# Side-chain substitutions in a minibinder against a bacterial PIN domain protein

The target was a PIN domain-containing protein from bacteria.

Target sequence: MILCDAGVLLCLVDRTQSQHNAYKNAVLRLETPLLTTWSCLTEAMYLALHRGGWQMQKQLGQLLLDKLLVVYDIQESDYSRLLALMEQYRDRPMDLADATLVLVAEKTGYRQILTIDSDFLFYRITNKESFDIIQV

Starting minibinder: NEEEELSADERQMLRLREAEDNVFDAFMRFAKLVLEELEEYAEEAEDEDDEDEDASDLFDWLLDMLKAMAERAKKRKQ

Predicted complex (target, then binder):
Amino acid sequence: MILCDAGVLLCLVDRTQSQHNAYKNAVLRLETPLLTTWSCLTEAMYLALHRGGWQMQKQLGQLLLDKLLVVYDIQESDYSRLLALMEQYRDRPMDLADATLVLVAEKTGYRQILTIDSDFLFYRITNKESFDIIQV
Amino acid sequence: NEEEELSADERQMLRLREAEDNVFDAFMRFAKLVLEELEEYAEEAEDEDDEDEDASDLFDWLLDMLKAMAERAKKRKQ
């Protein structure tokens, strides 16, 4: 599966984004579902509502209903690691959404990510491996 | 018969694996939405500052990819 942040989720449903078609093409080429977290989805839904109202929210929700987009369930046992990640990167800072994506990579072994956030060049998985940032 | 209860993490990995194994239908529905959107672009975009060259290439590539996916589905089924 390919990890996906809020910026890419918005880009997939907002036709006014300059990279809208590029990210749709990338998703079609990858032939695998996108994996995100509730933190990322919450941010994307907020942005979708403010940019395109219900119709854009509906399109984002349709990705979930169609099972192209899957949400990783953060467990209570993950909370201490999330806080450790945000502490480690506190000087950038690291928001919760980014921390959850790093955690998911650590827990699943998926290293490929669709993101427009250059901070993923800087983050490390289990404090050693880099993300494989998919170029569009 | 011994029953090993799966941990929450193990159930999650099985769920993610199932999503990967069942991606074909999700992919086909997404491809259909992309085609519908490109047709809307073609109707709306009479203006040359759009990504009309990229949109046309994406449409052609999408058709070719749908053909390739259909051929792979035939091979997978025997």

All structures here were generated by a model, and all binding effects were predicted from them rather than measured.

Step 1. F27->W enlarged an aromatic residue on the binder's first helix that lay against the target's L28 and E31. One would have expected the variant to bind about as tightly as the starting design, which remained the baseline. Tryptophan stayed against L28 and hydrogen-bonded to its backbone but lost touch with E31, so the gain and loss may have cancelled.

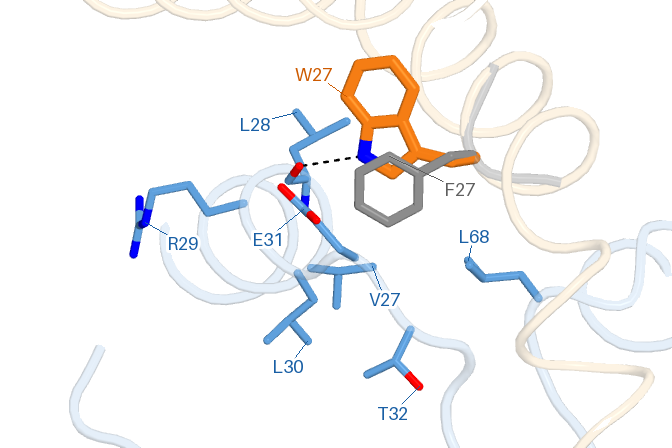
F27->W near target V27, L28, E31 and L68, with the old side chain in gray, the new one in orange and target residues in blue. Here and below, any dashes link polar atoms that lie close in one sampled model; the description keeps to bonds found in a majority of the models.

Step 2. R72->N replaced an arginine on the binder's second helix that formed a salt bridge with the target's E31. Predicted affinity was essentially unaltered, and the baseline stood. The shorter, neutral asparagine made no lasting contact with the target, suggesting that this bridge contributed little, as is common for charge pairs exposed to water.

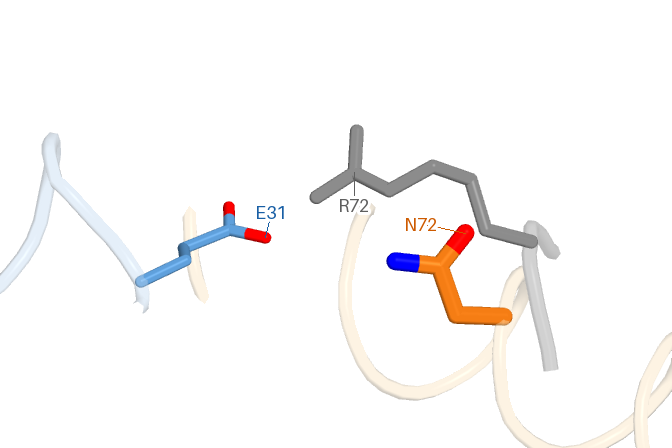
R72->N beside target E31.

Step 3. V34->F put an aromatic ring in place of a first-helix valine that touched the target's K24 and L28. The predicted outcome was an improvement, and the variant became the baseline. Phenylalanine lay against target N21 and K24, while the binder's A31 picked up a contact with L28. The ring probably covered more of this target helix, where even lysine offers a stretch of hydrocarbon to rest on.

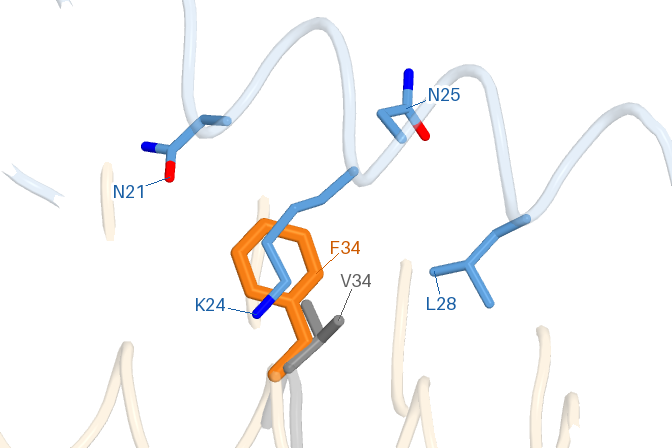
V34->F with target N21, K24, N25 and L28.

Step 4. D9->N + A19->P + E20->W + F34->P all fell on the first helix. Binder D9 had paired with target K107, A19 had grazed P33 and V70, E20 had hydrogen-bonded to Y110 and the backbone of M1, and F34 had covered N21 and K24. The variant was expected to bind far more weakly than the baseline and was dropped. No reliable model of the complex emerged. Proline lacks the backbone NH that a helix needs, making the two prolines likely culprits, though no substitution was tested alone.

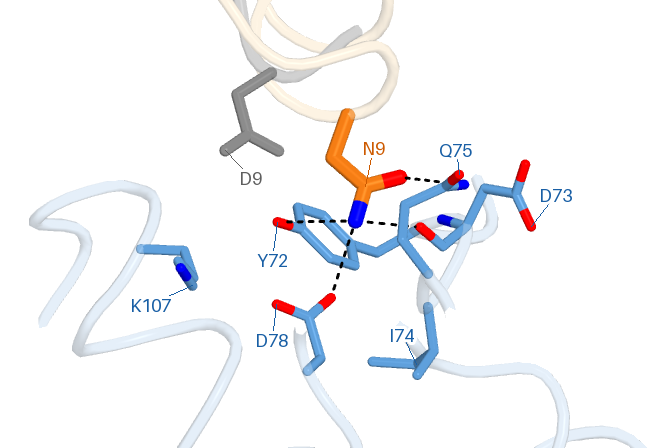
The D9->N site, with target D73, Q75, D78 and K107.

Step 5. A8->T + A19->Y + E20->V + V23->R also changed the first helix. Binder A8 had touched target Q75, A19 had brushed P33 and V70, E20 had engaged M1 and Y110, and V23 had rested on T32 and P33. Predicted affinity was severely compromised, so the baseline was kept. The binder could not be placed with any certainty. Tyrosine and arginine may have been too bulky for the space around target P33, but the four effects could not be separated.

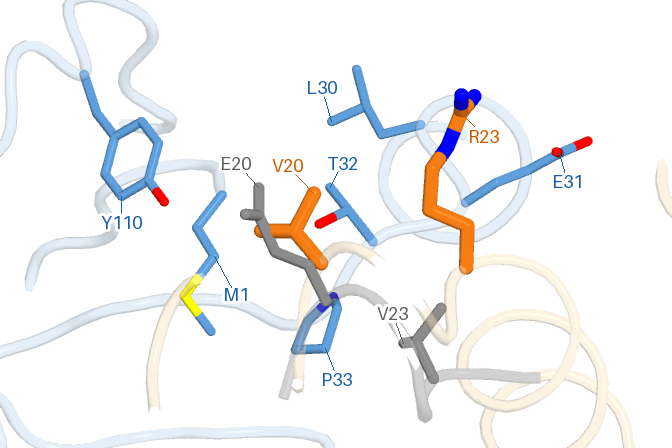
E20->V and V23->R near target M1, T32, P33 and Y110.

Step 6. F27->L swapped an aromatic side chain for a smaller aliphatic one at a binder position then touching target L28, E31, T32 and L68. Modelled engagement of the target improved, and the leucine was carried forward. It retained L28 and E31 and gained no new partner, so the contacts alone did not explain the result. Leucine may simply have fitted the space more comfortably than either phenylalanine or tryptophan.

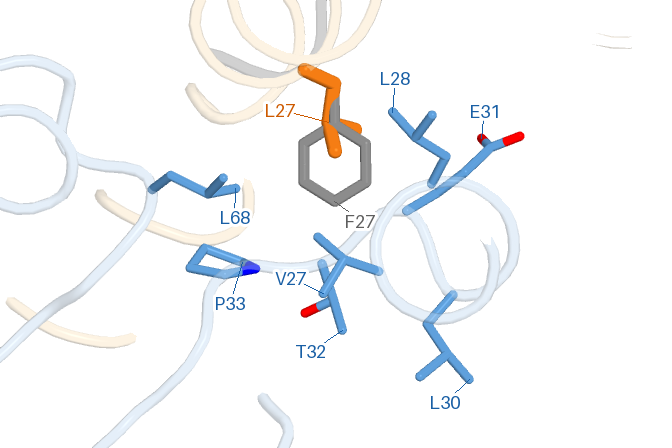
F27->L among target V27, L28, E31, T32 and L68.

Step 7. Q12->N + A45->K + L62->V + M69->F spanned both helices. Binder Q12 had touched target Y72 and D73 and hydrogen-bonded to the D73 backbone, L62 had only skimmed L28, and neither A45 nor M69 had a regular partner. The variant was expected to bind more tightly, and all four substitutions entered the baseline. N12 preserved the glutamine's contacts and K45 stayed clear of the target, while V62 settled against L28 and F69 against L28 and E31. Elsewhere, binder E18 paired with K67 and L27 reached V27, although a few other contacts faded. Better burial of target L28 was a plausible cause, but no single substitution could be credited.

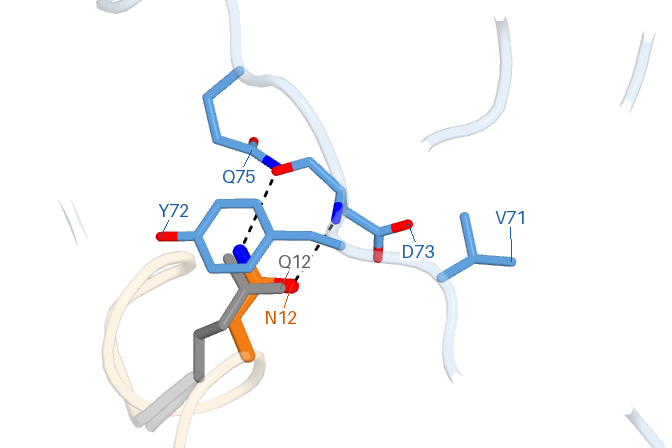
The Q12->N site, with target V71, Y72, D73 and Q75.

Step 8. E18->F replaced the first-helix glutamate that formed a salt bridge with target K67. Predicted affinity stayed about the same, and the baseline kept E18. The ring lay against K67 instead. Lysine has both a charged tip and a nonpolar stem, so one modest interaction probably stood in for another.

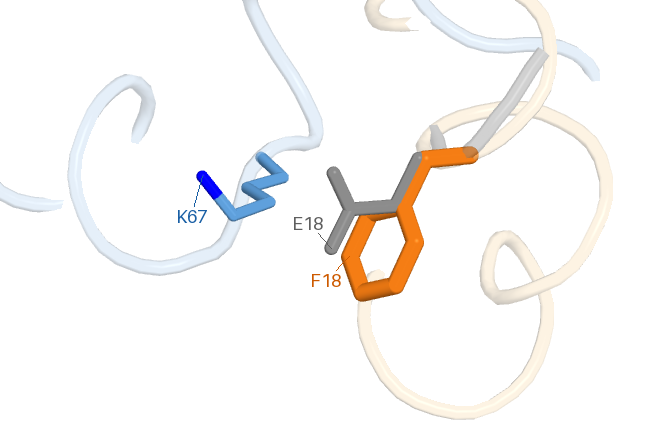
E18->F beside target K67.

Step 9. R15->K + E20->Y + W61->R + M65->Q changed two residues on each helix. Binder R15 had bonded to the backbone of target V71 and paired with D73, E20 had touched M1 and P33, W61 had covered N25 and L28, and M65 had brushed L28 and E31. The predicted outcome was a large loss, and the variant was discarded. K15 kept the arginine's interactions and Q65 hydrogen-bonded to N25, but Y20 made only glancing contact and R61 none that lasted. The binder's L27 also lost its hold on target V27 and L28. Uncovering that hydrophobic patch may have been costly, though the blame could not be assigned.

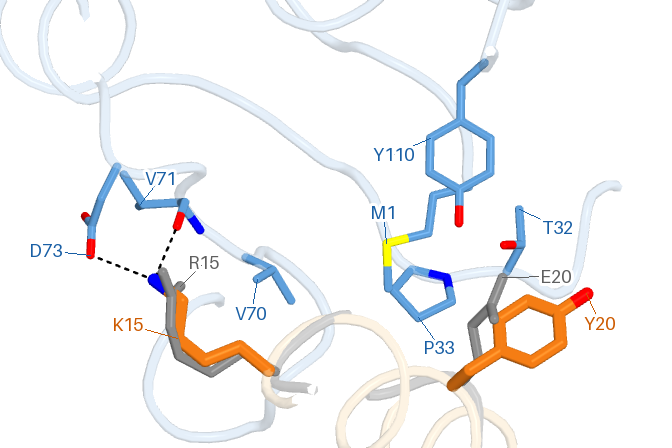
E20->Y and R15->K with target M1, P33, V71, D73 and Y110.

Step 10. F30->D put a small acidic residue in place of a first-helix ring nestled among target K24, V27, L28, L63 and L68. One would have expected far weaker binding than with the baseline, which was retained. The model found no dependable arrangement for the complex. Aspartate could hardly fill this largely hydrophobic pocket, and burying its charge would mean stripping away water, so F30 looked like a central anchor.

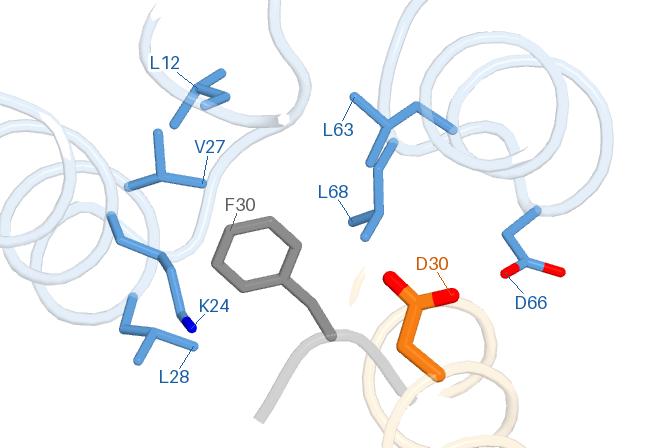
F30->D among target K24, V27, L28, L63 and L68.

Step 11. F69->I changed the second-helix ring that lay against target L28 and E31. Predicted affinity was practically unaltered, and F69 stayed. Isoleucine made only light contact with the same residues. Close packing here therefore seemed dispensable, which cautioned against attributing the gain in step 7 to the aromatic ring.

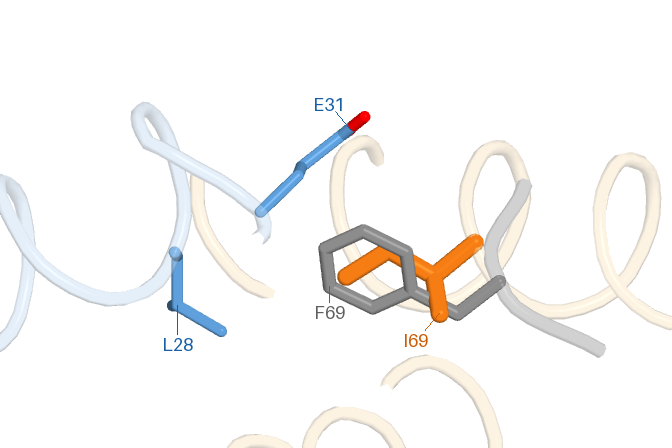
F69->I beside target L28 and E31.

Step 12. L27->A trimmed a binder leucine that by now touched target V27, L28, E31 and L68. The modelled result was a large loss of binding, so leucine was retained. Alanine just reached L28 and probably left a gap next to the binder's F30. Taken with steps 1 and 6, this suggested that position 27 needed hydrophobic bulk, with a medium-sized side chain suiting it best.

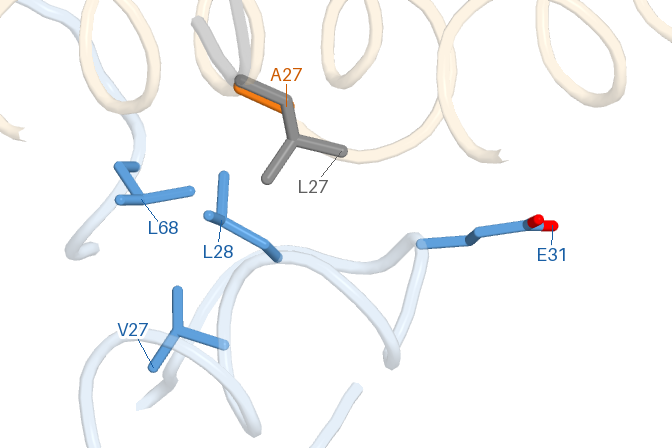
L27->A with target V27, L28, E31 and L68.

Step 13. N12->M replaced the binder asparagine that touched target Y72 and D73 and hydrogen-bonded to the D73 backbone. The variant was expected to bind about as tightly as the baseline and was not adopted. Methionine kept both neighbors without the hydrogen bond. Either that bond was worth little, or nonpolar contact made up for it.

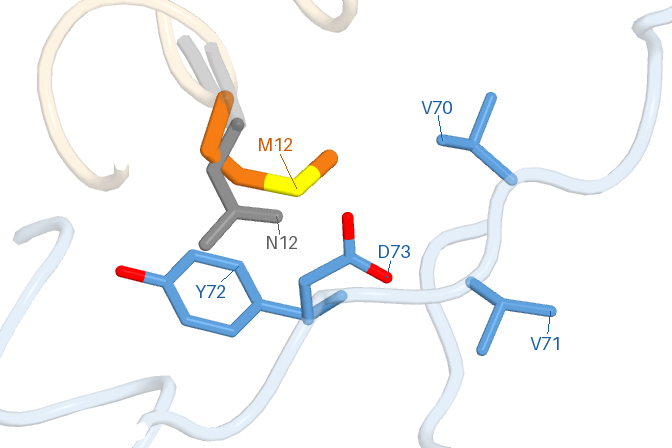
N12->M near target V71, Y72 and D73.

Step 14. N12->T + R15->Y + A26->L + E40->K ran along the first helix. Binder N12 had engaged target Y72 and D73, R15 had held V71 and D73, A26 had sat against L68, and E40 had paired with the target's own R15. Predicted affinity was heavily compromised, and the baseline stood. No trustworthy bound structure was obtained. The substitutions removed the charge pairing at both ends of the interface, and leucine may have crowded target L68, but any of these could have been responsible.

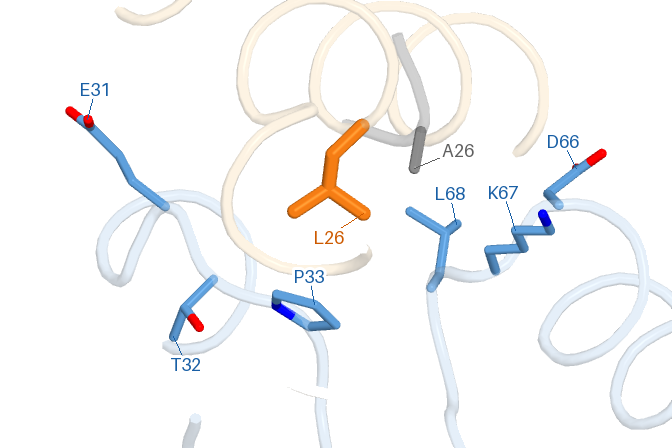
The A26->L site, with target P33, D66, K67 and L68.

Step 15. W61->D exchanged the second-helix tryptophan covering target N25 and L28 for a small, negatively charged residue. The predicted outcome was no real change, and the baseline kept W61. Aspartate gave up the ring's contacts but formed a salt bridge with target R29, and the binder's A31 touched L28. The new charge pair may have compensated for the lost surface.

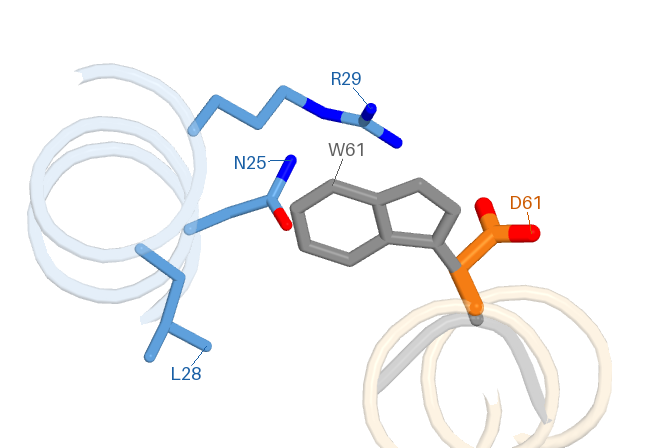
W61->D with target N25, L28 and R29.

Step 16. F30->Q + E40->D + W61->Q + M65->Y involved both helices. Binder F30 had filled the pocket lined by target K24, V27, L28, L63 and L68, E40 had paired with R15, W61 had covered N25 and L28, and M65 had skimmed L28 and E31. One would have expected this variant to bind more weakly, and it was set aside. Q30 hydrogen-bonded to K24 and touched L68 but left the rest of the pocket uncovered. D40 no longer reached the target, Q61 grazed N25, and Y65 lay against L28 and R29. Given step 10, losing F30 was a likely contributor, though the other substitutions may have mattered too.

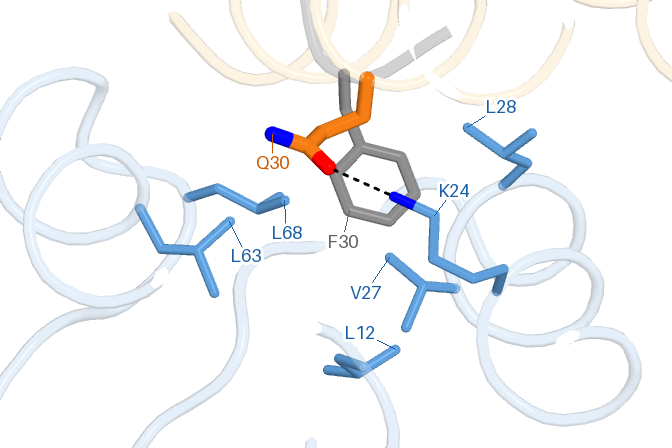
The F30->Q site, with target K24, V27, L28, L63 and L68.

Step 17. W61->V put a small hydrophobic residue in place of the binder tryptophan lying over target N25 and L28. Predicted affinity was compromised, so W61 remained. Valine made only faint contact with N25. It offered neither tryptophan's reach nor aspartate's pairing with target R29, which could explain why it fared worse than both.

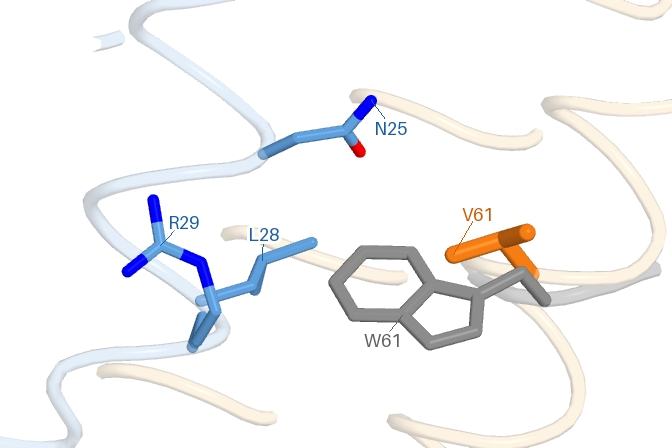
W61->V with target N25, L28 and R29.

The best design was the baseline reached in step 7, carrying Q12->N + F27->L + V34->F + A45->K + L62->V + M69->F. It was predicted to bind far better than the starting design, and its interface was modelled with confidence.

Final minibinder: NEEEELSADERNMLRLREAEDNVFDALMRFAKLFLEELEEYAEEKEDEDDEDEDASDLFDWVLDMLKAFAERAKKRKQ

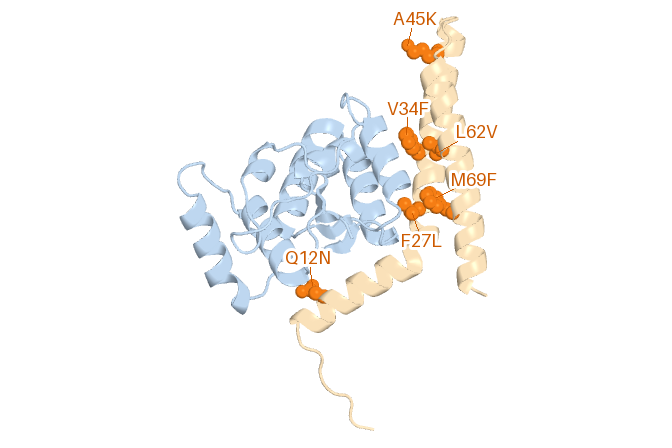
The final complex, with the target in pale blue, the binder in pale orange and the side chains that differ from the start as orange spheres.

For this target, the predictions favor close hydrophobic coverage of the patch formed by its V27, L28, L63 and L68 and the stem of K24. The binder's first helix carries that interface, with phenylalanine at 30 filling the pocket, leucine at 27 beside it and phenylalanine at 34 extending toward target N21. On the second helix, position 61 works with either a large ring over target N25 and L28 or an acid that pairs with R29. Binder positions 12, 18, 69 and 72 tolerated the single substitutions tried.

The modelled interface also includes charge pairs from binder D9, R15 and R29 to target K107, D73 and D66, and from binder E37, E40 and E44 to target K24 and R15. These are sensible to keep, although none was tested alone. The predictions argue most clearly against a charge at binder position 30, alanine at 27 and valine at 61. With less certainty, since the substitutions came in groups, they also discourage prolines in the first helix and bulky residues at 19, 20, 23 and 26, where that helix passes the target's P33 and L68.